Biochemist: The target is a DUF4440 domain-containing protein from Algoriphagus, with this sequence: MKQCIRNLILGFTLLLGIATQQSNAQLSEEQYKVLSSMYDGTSVELFEYTIEAKLWSKFLNSKDLDFYKIATCYFFDDDFMIASQEVEAKLWGARSKRLEKKKLPDAIELIESYELASVRITEPVIVGKYAFVFQEAEDNQFLFILIKEDNIWSWQCYLQLYQEPFVDPSIR

The starting design is a 67-residue minibinder: MDLEDVYYTAVFRGDPDPDDPDHTPAYIFFFDEDGDLLEETEVSVPRGLPPAAAAALIQEYVFRLEQ

Predicted structure:
């Protein structure tokens, strides 16, 4: 009796852990709404998996975060500054997730090859009314910032993240 | 501007310029290696460019500032 109950509890706990991992391994409906707004009217060849933020560590160091905060303080309120502080922690914890073509705008093509995809993104980070998506396109890194107003996500801006000067753009 | 040991970021809002709605401002912020803001400027770019294309225009503009 007690051993059977313990085994059921352990099995149920493992099943919940697996289910939780499956839920965290998929983008939410709200995250797909963010991506749909971000890519509305845009044709893009997108890598079929979200990338992990640790691949961006050189751009998410304190200098990159400071540049980001300085650049964005011209355009956003204090609620944004609070939201932006949470983004780094959530991106550092984000795992790769497979994108579902049927939940994306028709103009997006999902590409199986990391190297052949022209665009790669992190999963959307949603904090309050703000959403943040890091995008890699060729050799450039971008941060997209969206705001939710009247229950609709709208594109607010994107930043070209930290670049080394004096590099000929034709060879990057 | 001397771009040696200077870094930049660009902000694109996408809002149409009222005087030229096919274009949008891109705001460029220049920083020293300690992260202090040195200068900011604005460049008009075509609206609706893919981010990589817009970034290439900005990078070419920044590269030409040294020339």
């Amino acid at each position: 009796m007690k051993q059977c109950i313990r085994n059921l509890i352990l099995g149920f706990t493992l099943l919940l852990g697996i289910a939780t991992q499956q839920s965290n391994a998929q983008l939410s409906e709200e995250q797909y709404k963010v991506l749909s707004s971000m890519y509305d009217g845009t044709s893009v060849e997108l890598f079929e998996y979200t990338i992990e933020a640790k691949l961006w560590s050189k751009f998410l160091n304190s200098k990159d975060l400071d540049f980001y905060k300085i650049a964005t303080c011209y355009f956003f309120d204090d609620d944004f500054m609070i939201a932006s502080q949470e983004v780094e922690a959530k991106l550092w914890g984000a795992r790769s997730k497979r994108l579902e073509k049927k939940k994306l705008p028709d103009a997006i093509e999902l590409i199986e090859s990391y190297e052949l995809a022209s665009v790669r993104i992190t999963e959307p980070v949603i904090v309050g009314k703000y959403a943040f998506v890091f995008q890699e396109a060729e050799d450039n890194q971008f941060l997209f910032i969206l705001i939710k107003e009247d229950n609709i996500w709208s594109w607010q801006c994107y930043l070209q993240l930290y670049q080394e000067p004096f590099v000929d753009p034709s060879i990057r | 501007m001397d771009l040696e040991d200077v870094y930049y970021t660009a902000v694109f809002r996408g809002d149409p310029d009222p005087d030229d709605p096919d274009h949008t401002p891109a705001y460029i912020f220049f920083f020293d290696e300690d992260g202090d803001l040195l200068e900011e400027t604005e460049v008009s770019v075509p609206r609706g460019l893919p981010p990589a294309a817009a970034a290439a225009l900005i990078q070419e503009y920044v590269f030409r500032l040294e020339q």

What is the site like?

Structural biologist: It centres on a target strand carrying Tyr158 and Gln160, flanked by aromatics such as Phe75 and Phe142. The binder's first strand pairs with it, and the binder's helix packs alongside. All structures and binding outcomes here are computed, not measured.

Biochemist: In the binder's first strand, Tyr7 contacts target Tyr162 and Pro165, and Arg13 contacts target Phe75 and Cys157. Is Tyr7His + Arg13Lys harmful or helpful?

Structural biologist: Neither; it is predicted to be roughly neutral. His7 hydrogen-bonds to target Tyr162, and Lys13 keeps arginine's charge and partners. The starting design remains the parent, which only an improvement replaces.

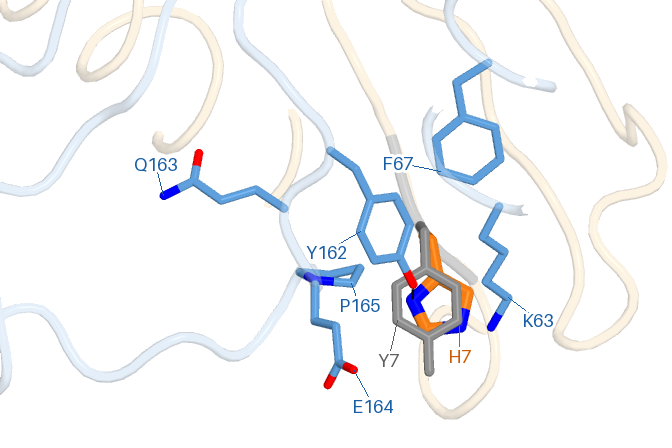
Tyr7His near target Phe67, Tyr162 and Pro165, with the old side chain gray, the new orange and target residues blue. The close-ups each come from a single predicted structure, whose polar contacts are dashed; the text counts only contacts that most of the models share.

Biochemist: Binder loop residues Gly14 and Asp32 graze target Trp155 and Phe67, respectively. Does Gly14Tyr + Asp32Leu undermine the parent?

Structural biologist: Yes, predicted binding suffers. No reliable pose emerges, so contacts cannot explain why.

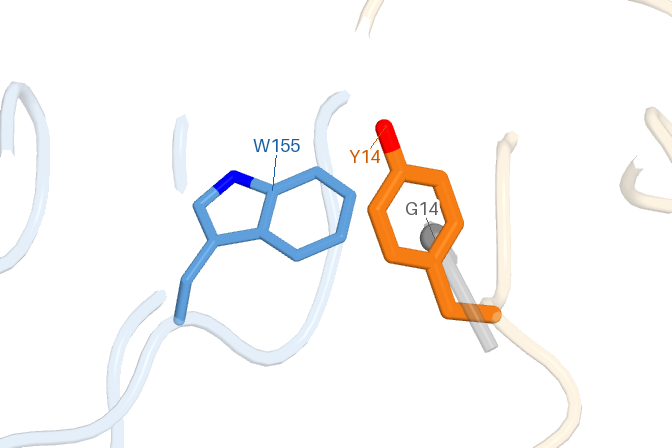
Gly14Tyr near target Trp155, with the variant laid onto the parent's pose.

Biochemist: Binder Phe12 pairs backbones with target Tyr158. Combined with the earlier strand mutations, where does Tyr7His + Phe12Lys + Arg13Lys land?

Structural biologist: Far above the parent in the predictions, and it becomes the new parent. The pairing shifts: binder residues 9, 11 and 13 now bond to target Gln160, Tyr158 and Gln156. Lys12 hydrogen-bonds to target Phe75's backbone, and Lys13 to target Trp155's. Only Phe12Lys distinguishes this from the first variant, so replacing that ring probably favors the new register.

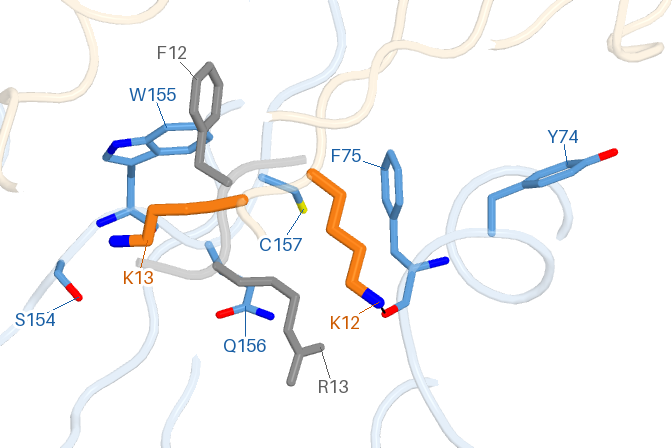
Phe12Lys + Arg13Lys near target Phe75, Trp155 and Gln156, with the old binder laid onto the new pose.

Biochemist: Binder Val11 rests against target Trp155 and Tyr158, loop Gly35 grazes target Ile70, and helical Glu60 has no steady partner. Could Val11Ile + Gly35Lys + Glu60Asp tighten the hold?

Structural biologist: No, the modelled hold is far looser. The pose shifts, Ile11 loses target Trp155, and Lys35 reaches target Lys63 and Phe67. Isoleucine may fit poorly, but its effect isn't isolated.

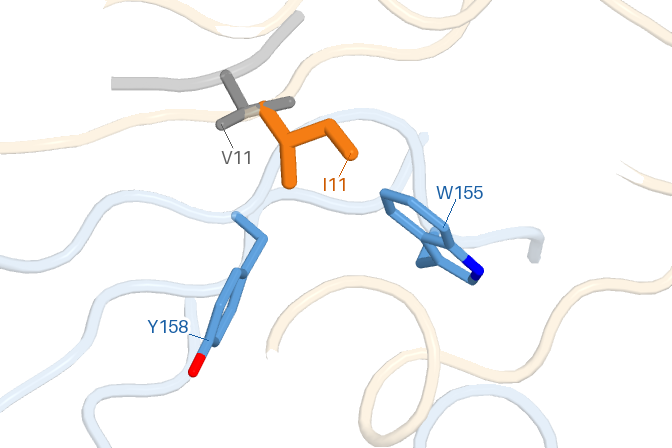
Val11Ile beside target Trp155 and Tyr158.

Biochemist: Binder Ala10 touches target Phe75, Lys13 bonds to target Trp155 and Gln156, and helical Phe63 contacts target Phe166 and Pro169. Is Ala10Val + Lys13Pro + Phe63Asp likely to hurt?

Structural biologist: No, the predicted interaction stays similar. Proline, lacking an amide hydrogen, drops those bonds, and Asp63 disengages. New contacts, including Val10 against target Leu159, may compensate.

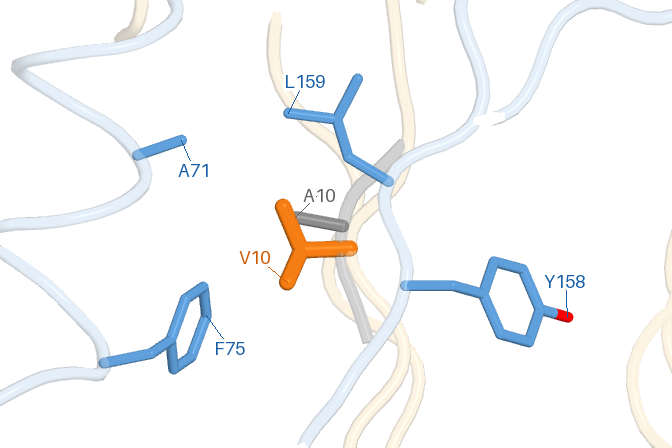
Ala10Val near target Phe75 and Leu159.

Biochemist: In the binder's helix, Ile58 leans on target Tyr158, while Glu60 lacks a partner. Will Ile58Val + Glu60Tyr bind worse?

Structural biologist: Yes, far worse, as modelled. Val58 scarcely reaches that ring, and Tyr60 gains no steady contact. Lost hydrophobic packing is plausible, though either mutation could contribute.

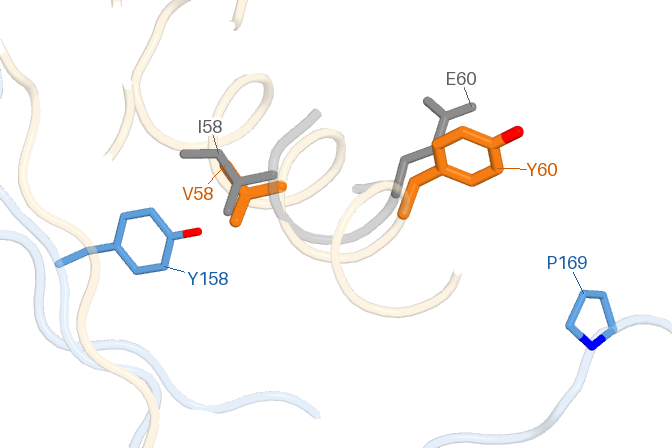
Ile58Val + Glu60Tyr with target Tyr158 and Pro169.

Biochemist: Phe31, in the binder's second strand, contacts target Tyr74. With two helix mutations added, is Phe31Tyr + Glu60Gln + Phe63Met harmful or helpful?

Structural biologist: Roughly neutral, by prediction. Tyr31 only brushes target Thr72, and neither helix residue engages. A new hydrogen bond from binder Thr9 to target Tyr162 may offset the losses.

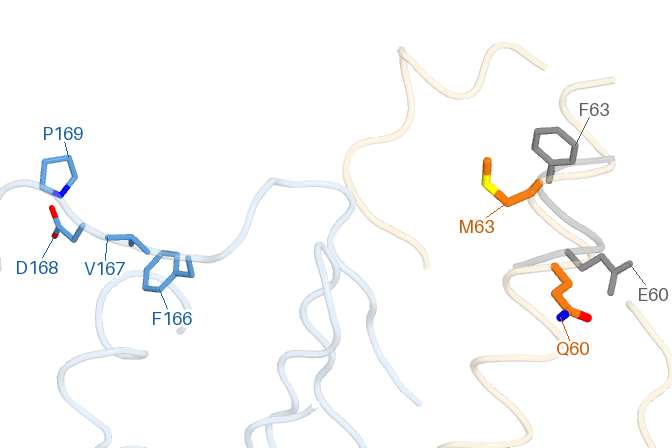
Phe63Met + Glu60Gln with target Phe166 and Pro169.

Biochemist: The binder's second-strand Phe29 contacts target Tyr74 and Phe75; its helical Ala52 and Glu66 graze target Met38 and Phe166. Does Phe29Tyr + Ala52Ser + Glu66Gln undermine the parent?

Structural biologist: No, it is predicted to keep pace. Tyr29 and Gln66 disengage while Ser52 brushes target Thr42, suggesting the old contacts are dispensable here.

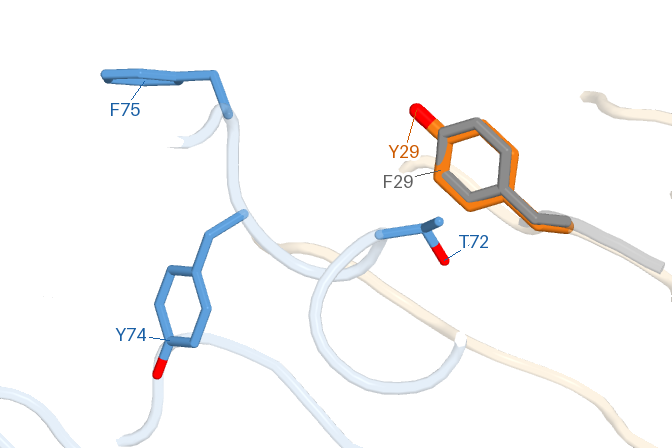
Phe29Tyr near target Tyr74 and Phe75.

Biochemist: On the binder's helix, Ala55 nestles against target Phe142, Phe144 and Tyr158, while Val62 and Phe63 touch target Phe166. Where does Ala55Ile + Val62Leu + Phe63Tyr land?

Structural biologist: Far below the parent in predicted binding. Ile55 and Leu62 keep their partners, Tyr63 makes little contact, and binder Ile58 loses target Tyr158. Extra bulk may prop the helix away.

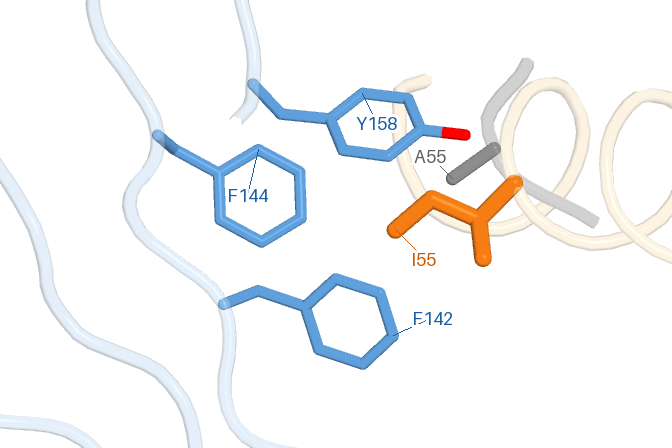
Ala55Ile among target Phe142, Phe144 and Tyr158.

Biochemist: Binder loop residues Leu3 and Leu37 touch target Phe166 and Tyr74, respectively. Could Leu3Met + Leu37Val + Phe63Met tighten the hold?

Structural biologist: No, the computed hold stays similar. Met3 keeps its partner while Val37 and Met63 lose theirs, so those contacts seem peripheral.

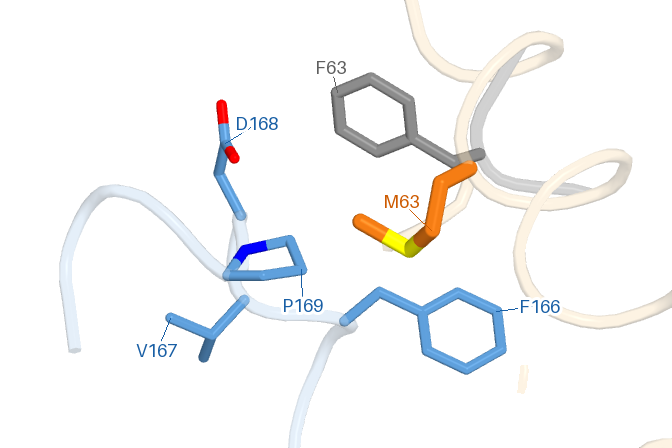
Phe63Met with target Phe166 and Pro169.

Biochemist: Binder Phe29 and Phe31 both meet target Tyr74. Is Phe29Gln + Phe31Met likely to hurt?

Structural biologist: Yes, the predicted loss is large. Gln29 disengages, Met31 moves to target Ile70, and two binder helix contacts disappear. Each position tolerates tyrosine in other variants, so the rings may support the binder's own fold.

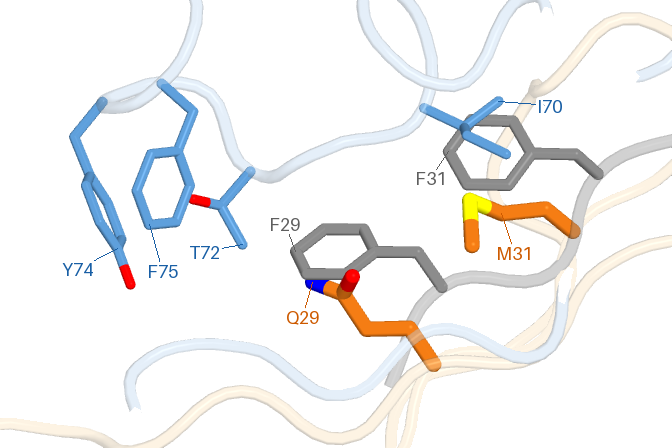
Phe29Gln + Phe31Met near target Ile70, Tyr74 and Phe75.

Biochemist: The binder's first-strand Thr9 hydrogen-bonds to target Gln163, and its loop Pro50 skims target Asp40 and neighbours. Will Thr9Ile + Pro50Gly bind worse?

Structural biologist: No, it is predicted to bind better and becomes the parent. Ile9 keeps its strand pairing and packs against target Tyr162, while binder Gly50 and Ala52 form backbone bonds with target Asp40 and Met38. Hydrophobic packing and glycine's flexibility may both help.

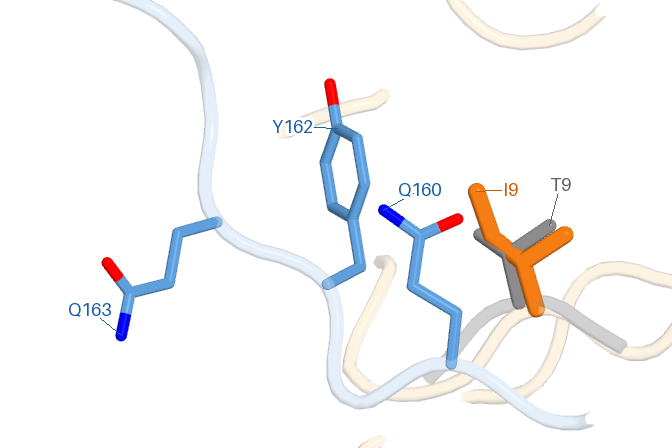
Thr9Ile near target Gln160, Tyr162 and Gln163.

Biochemist: In the binder's loops, Glu4 and Gly50 bond through their backbones to target Glu164 and Asp40, and Asp34 forms a salt bridge with target Lys63. Is Glu4Arg + Asp34Gln + Gly50Tyr harmful or helpful?

Structural biologist: Harmful, the predictions say. All three links vanish, although Arg4 and Tyr50 still touch the target. Tyrosine may resist a backbone shape that glycine adopts easily.

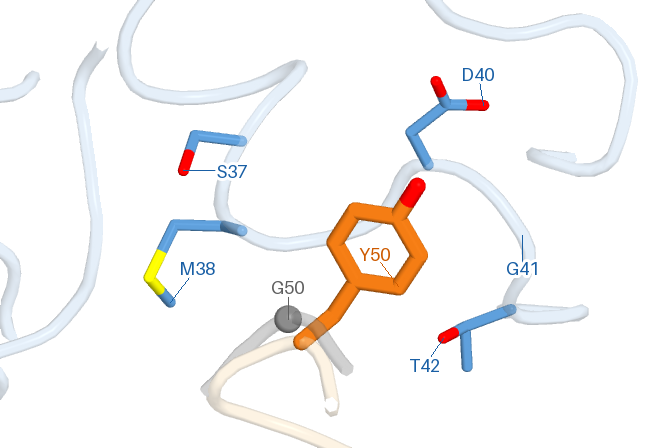
Gly50Tyr near target Asp40 and Gly41.

Biochemist: Binder His7 hydrogen-bonds to target Asp64, Lys12 touches target Phe75, and Phe63 now meets target Pro165, Asp168 and Pro169. Does His7Ser + Lys12Asn + Phe63Tyr undermine the parent?

Structural biologist: No, modelled binding keeps pace. Ser7 retains backbone pairing with target Tyr162, Asn12 bonds to target Ala71's backbone, and Tyr63 makes only glancing contact. Position 12 apparently needs no positive charge.

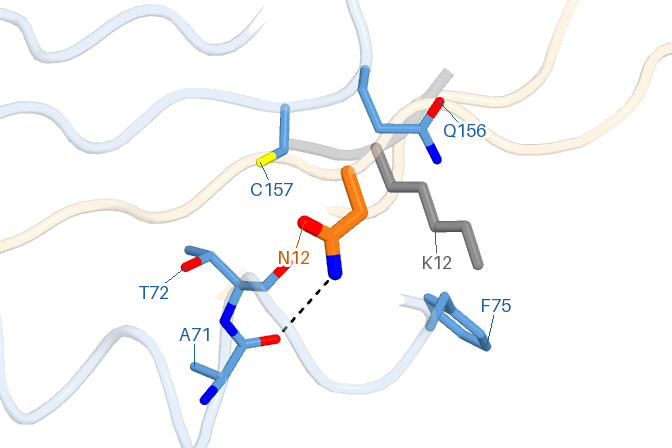
Lys12Asn near target Ala71, Thr72 and Phe75.

Biochemist: Binder Ala10, Lys13 and Val62 contact target Phe75, Trp155 and Tyr162, respectively. Where does Ala10Gln + Lys13Tyr + Val62Leu land?

Structural biologist: Far below the parent, as computed, and in a different pose. Gln10 bonds to target Asp66, Tyr13 to target Lys63, and Leu62 disengages. Polar glutamine may suit the hydrophobic patch poorly, though the blame cannot be divided.

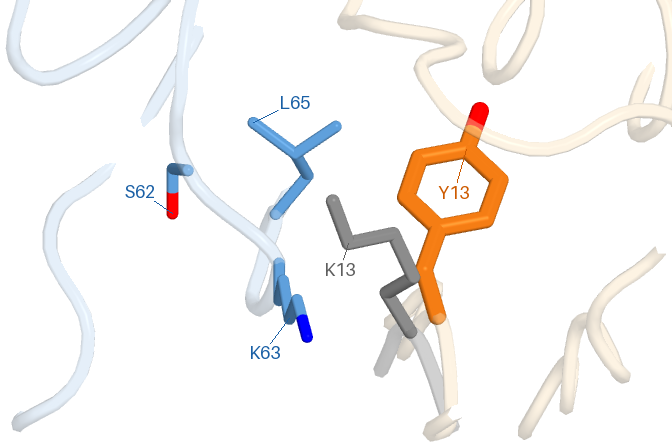
Lys13Tyr near target Lys63, with the old binder laid onto the new pose.

Biochemist: Binder Ala10 faces target Phe75, and loop Glu33 grazes target Lys63 beside the salt bridge. Could Ala10Leu + Glu33Arg + Asp34Ser tighten the hold?

Structural biologist: No, the expected hold is similar. Leu10 adds target Leu159, perhaps balancing the lost bridge and Arg33's like charge near target Lys63.

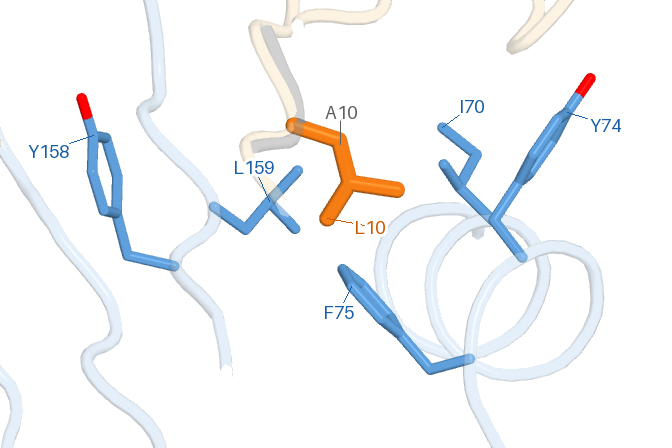
Ala10Leu near target Phe75 and Leu159.

Biochemist: With binder Glu33 near target Lys63 and binder Phe63 against the target's prolines, is Glu33Arg + Phe63Tyr likely to hurt?

Structural biologist: No, predicted binding stays about the same. Neither new residue makes steady contact, again suggesting peripheral positions.

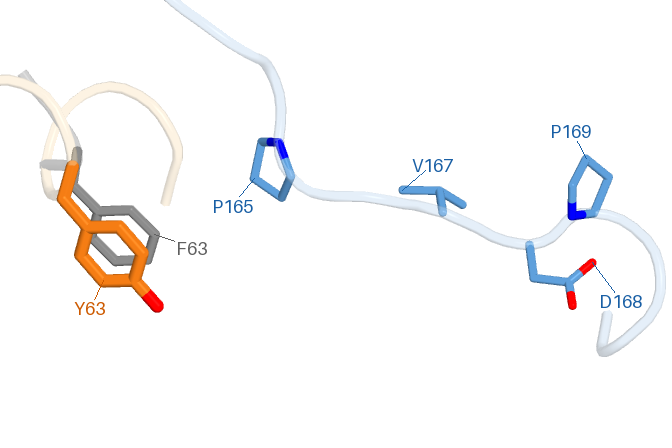
Phe63Tyr with target Pro165, Asp168 and Pro169.

Biochemist: Binder His7 and Lys13 hydrogen-bond to target Asp64 and Trp155, and helical Gln59 skims target Asn140. Will His7Asn + Lys13Leu + Gln59Tyr bind worse?

Structural biologist: Yes, far worse by prediction. Both bonds disappear, though strand pairing survives. Tyr59 bonds to target Asn140, and binder Pro51 loses target Leu146. Since positions 7 and 13 tolerate other replacements, tyrosine's bulk may be disturbing the helix.

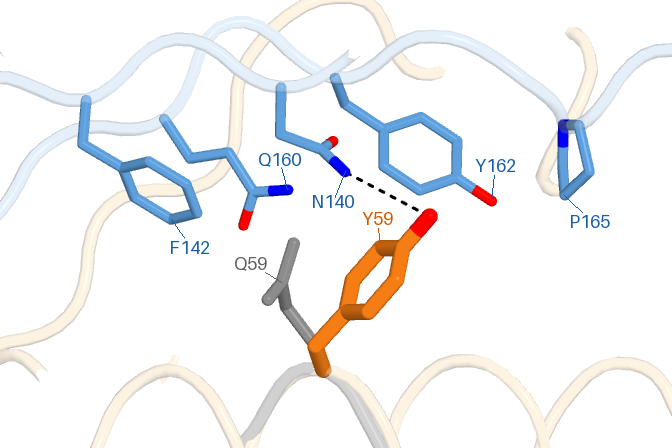
Gln59Tyr near target Asn140, Phe142 and Gln160.

Biochemist: Which design comes out best?

Structural biologist: The one carrying Tyr7His + Thr9Ile + Phe12Lys + Arg13Lys + Pro50Gly, predicted to bind far better than the start, with a confidently modelled interface: MDLEDVHYIAVKKGDPDPDDPDHTPAYIFFFDEDGDLLEETEVSVPRGLGPAAAAALIQEYVFRLEQ

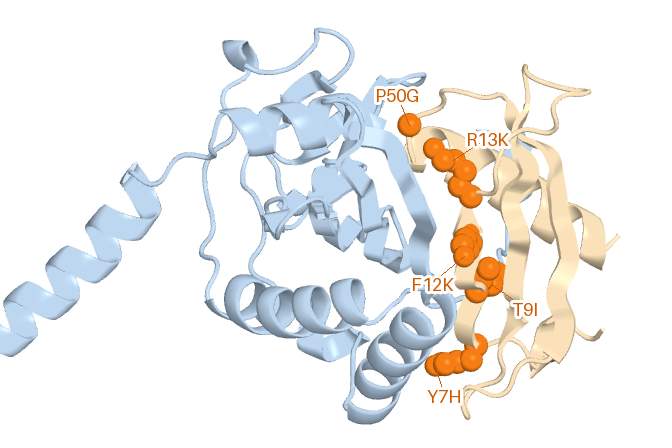
The final complex, with the target pale blue, the binder pale orange and side chains that differ from the start as orange spheres.

Biochemist: So what does this target want from a binder?

Structural biologist: The predictions favor a strand whose residues 7, 9, 11 and 13 pair with target Tyr162, Gln160, Tyr158 and Gln156. On that strand, they favor polar lysine or asparagine at 12, valine at 11 and a nonpolar residue at 10. Ile9 and loop Gly50 help as a pair.

They also favor keeping the binder's small Ala55 and larger Ile58 against target Tyr158, and aromatics at binder positions 29 and 31, while 33 and 63 are forgiving. They argue against added bulk at 55, 59 or 62, shortening 58, or removing both second-strand rings, though each warning rests on combined mutations.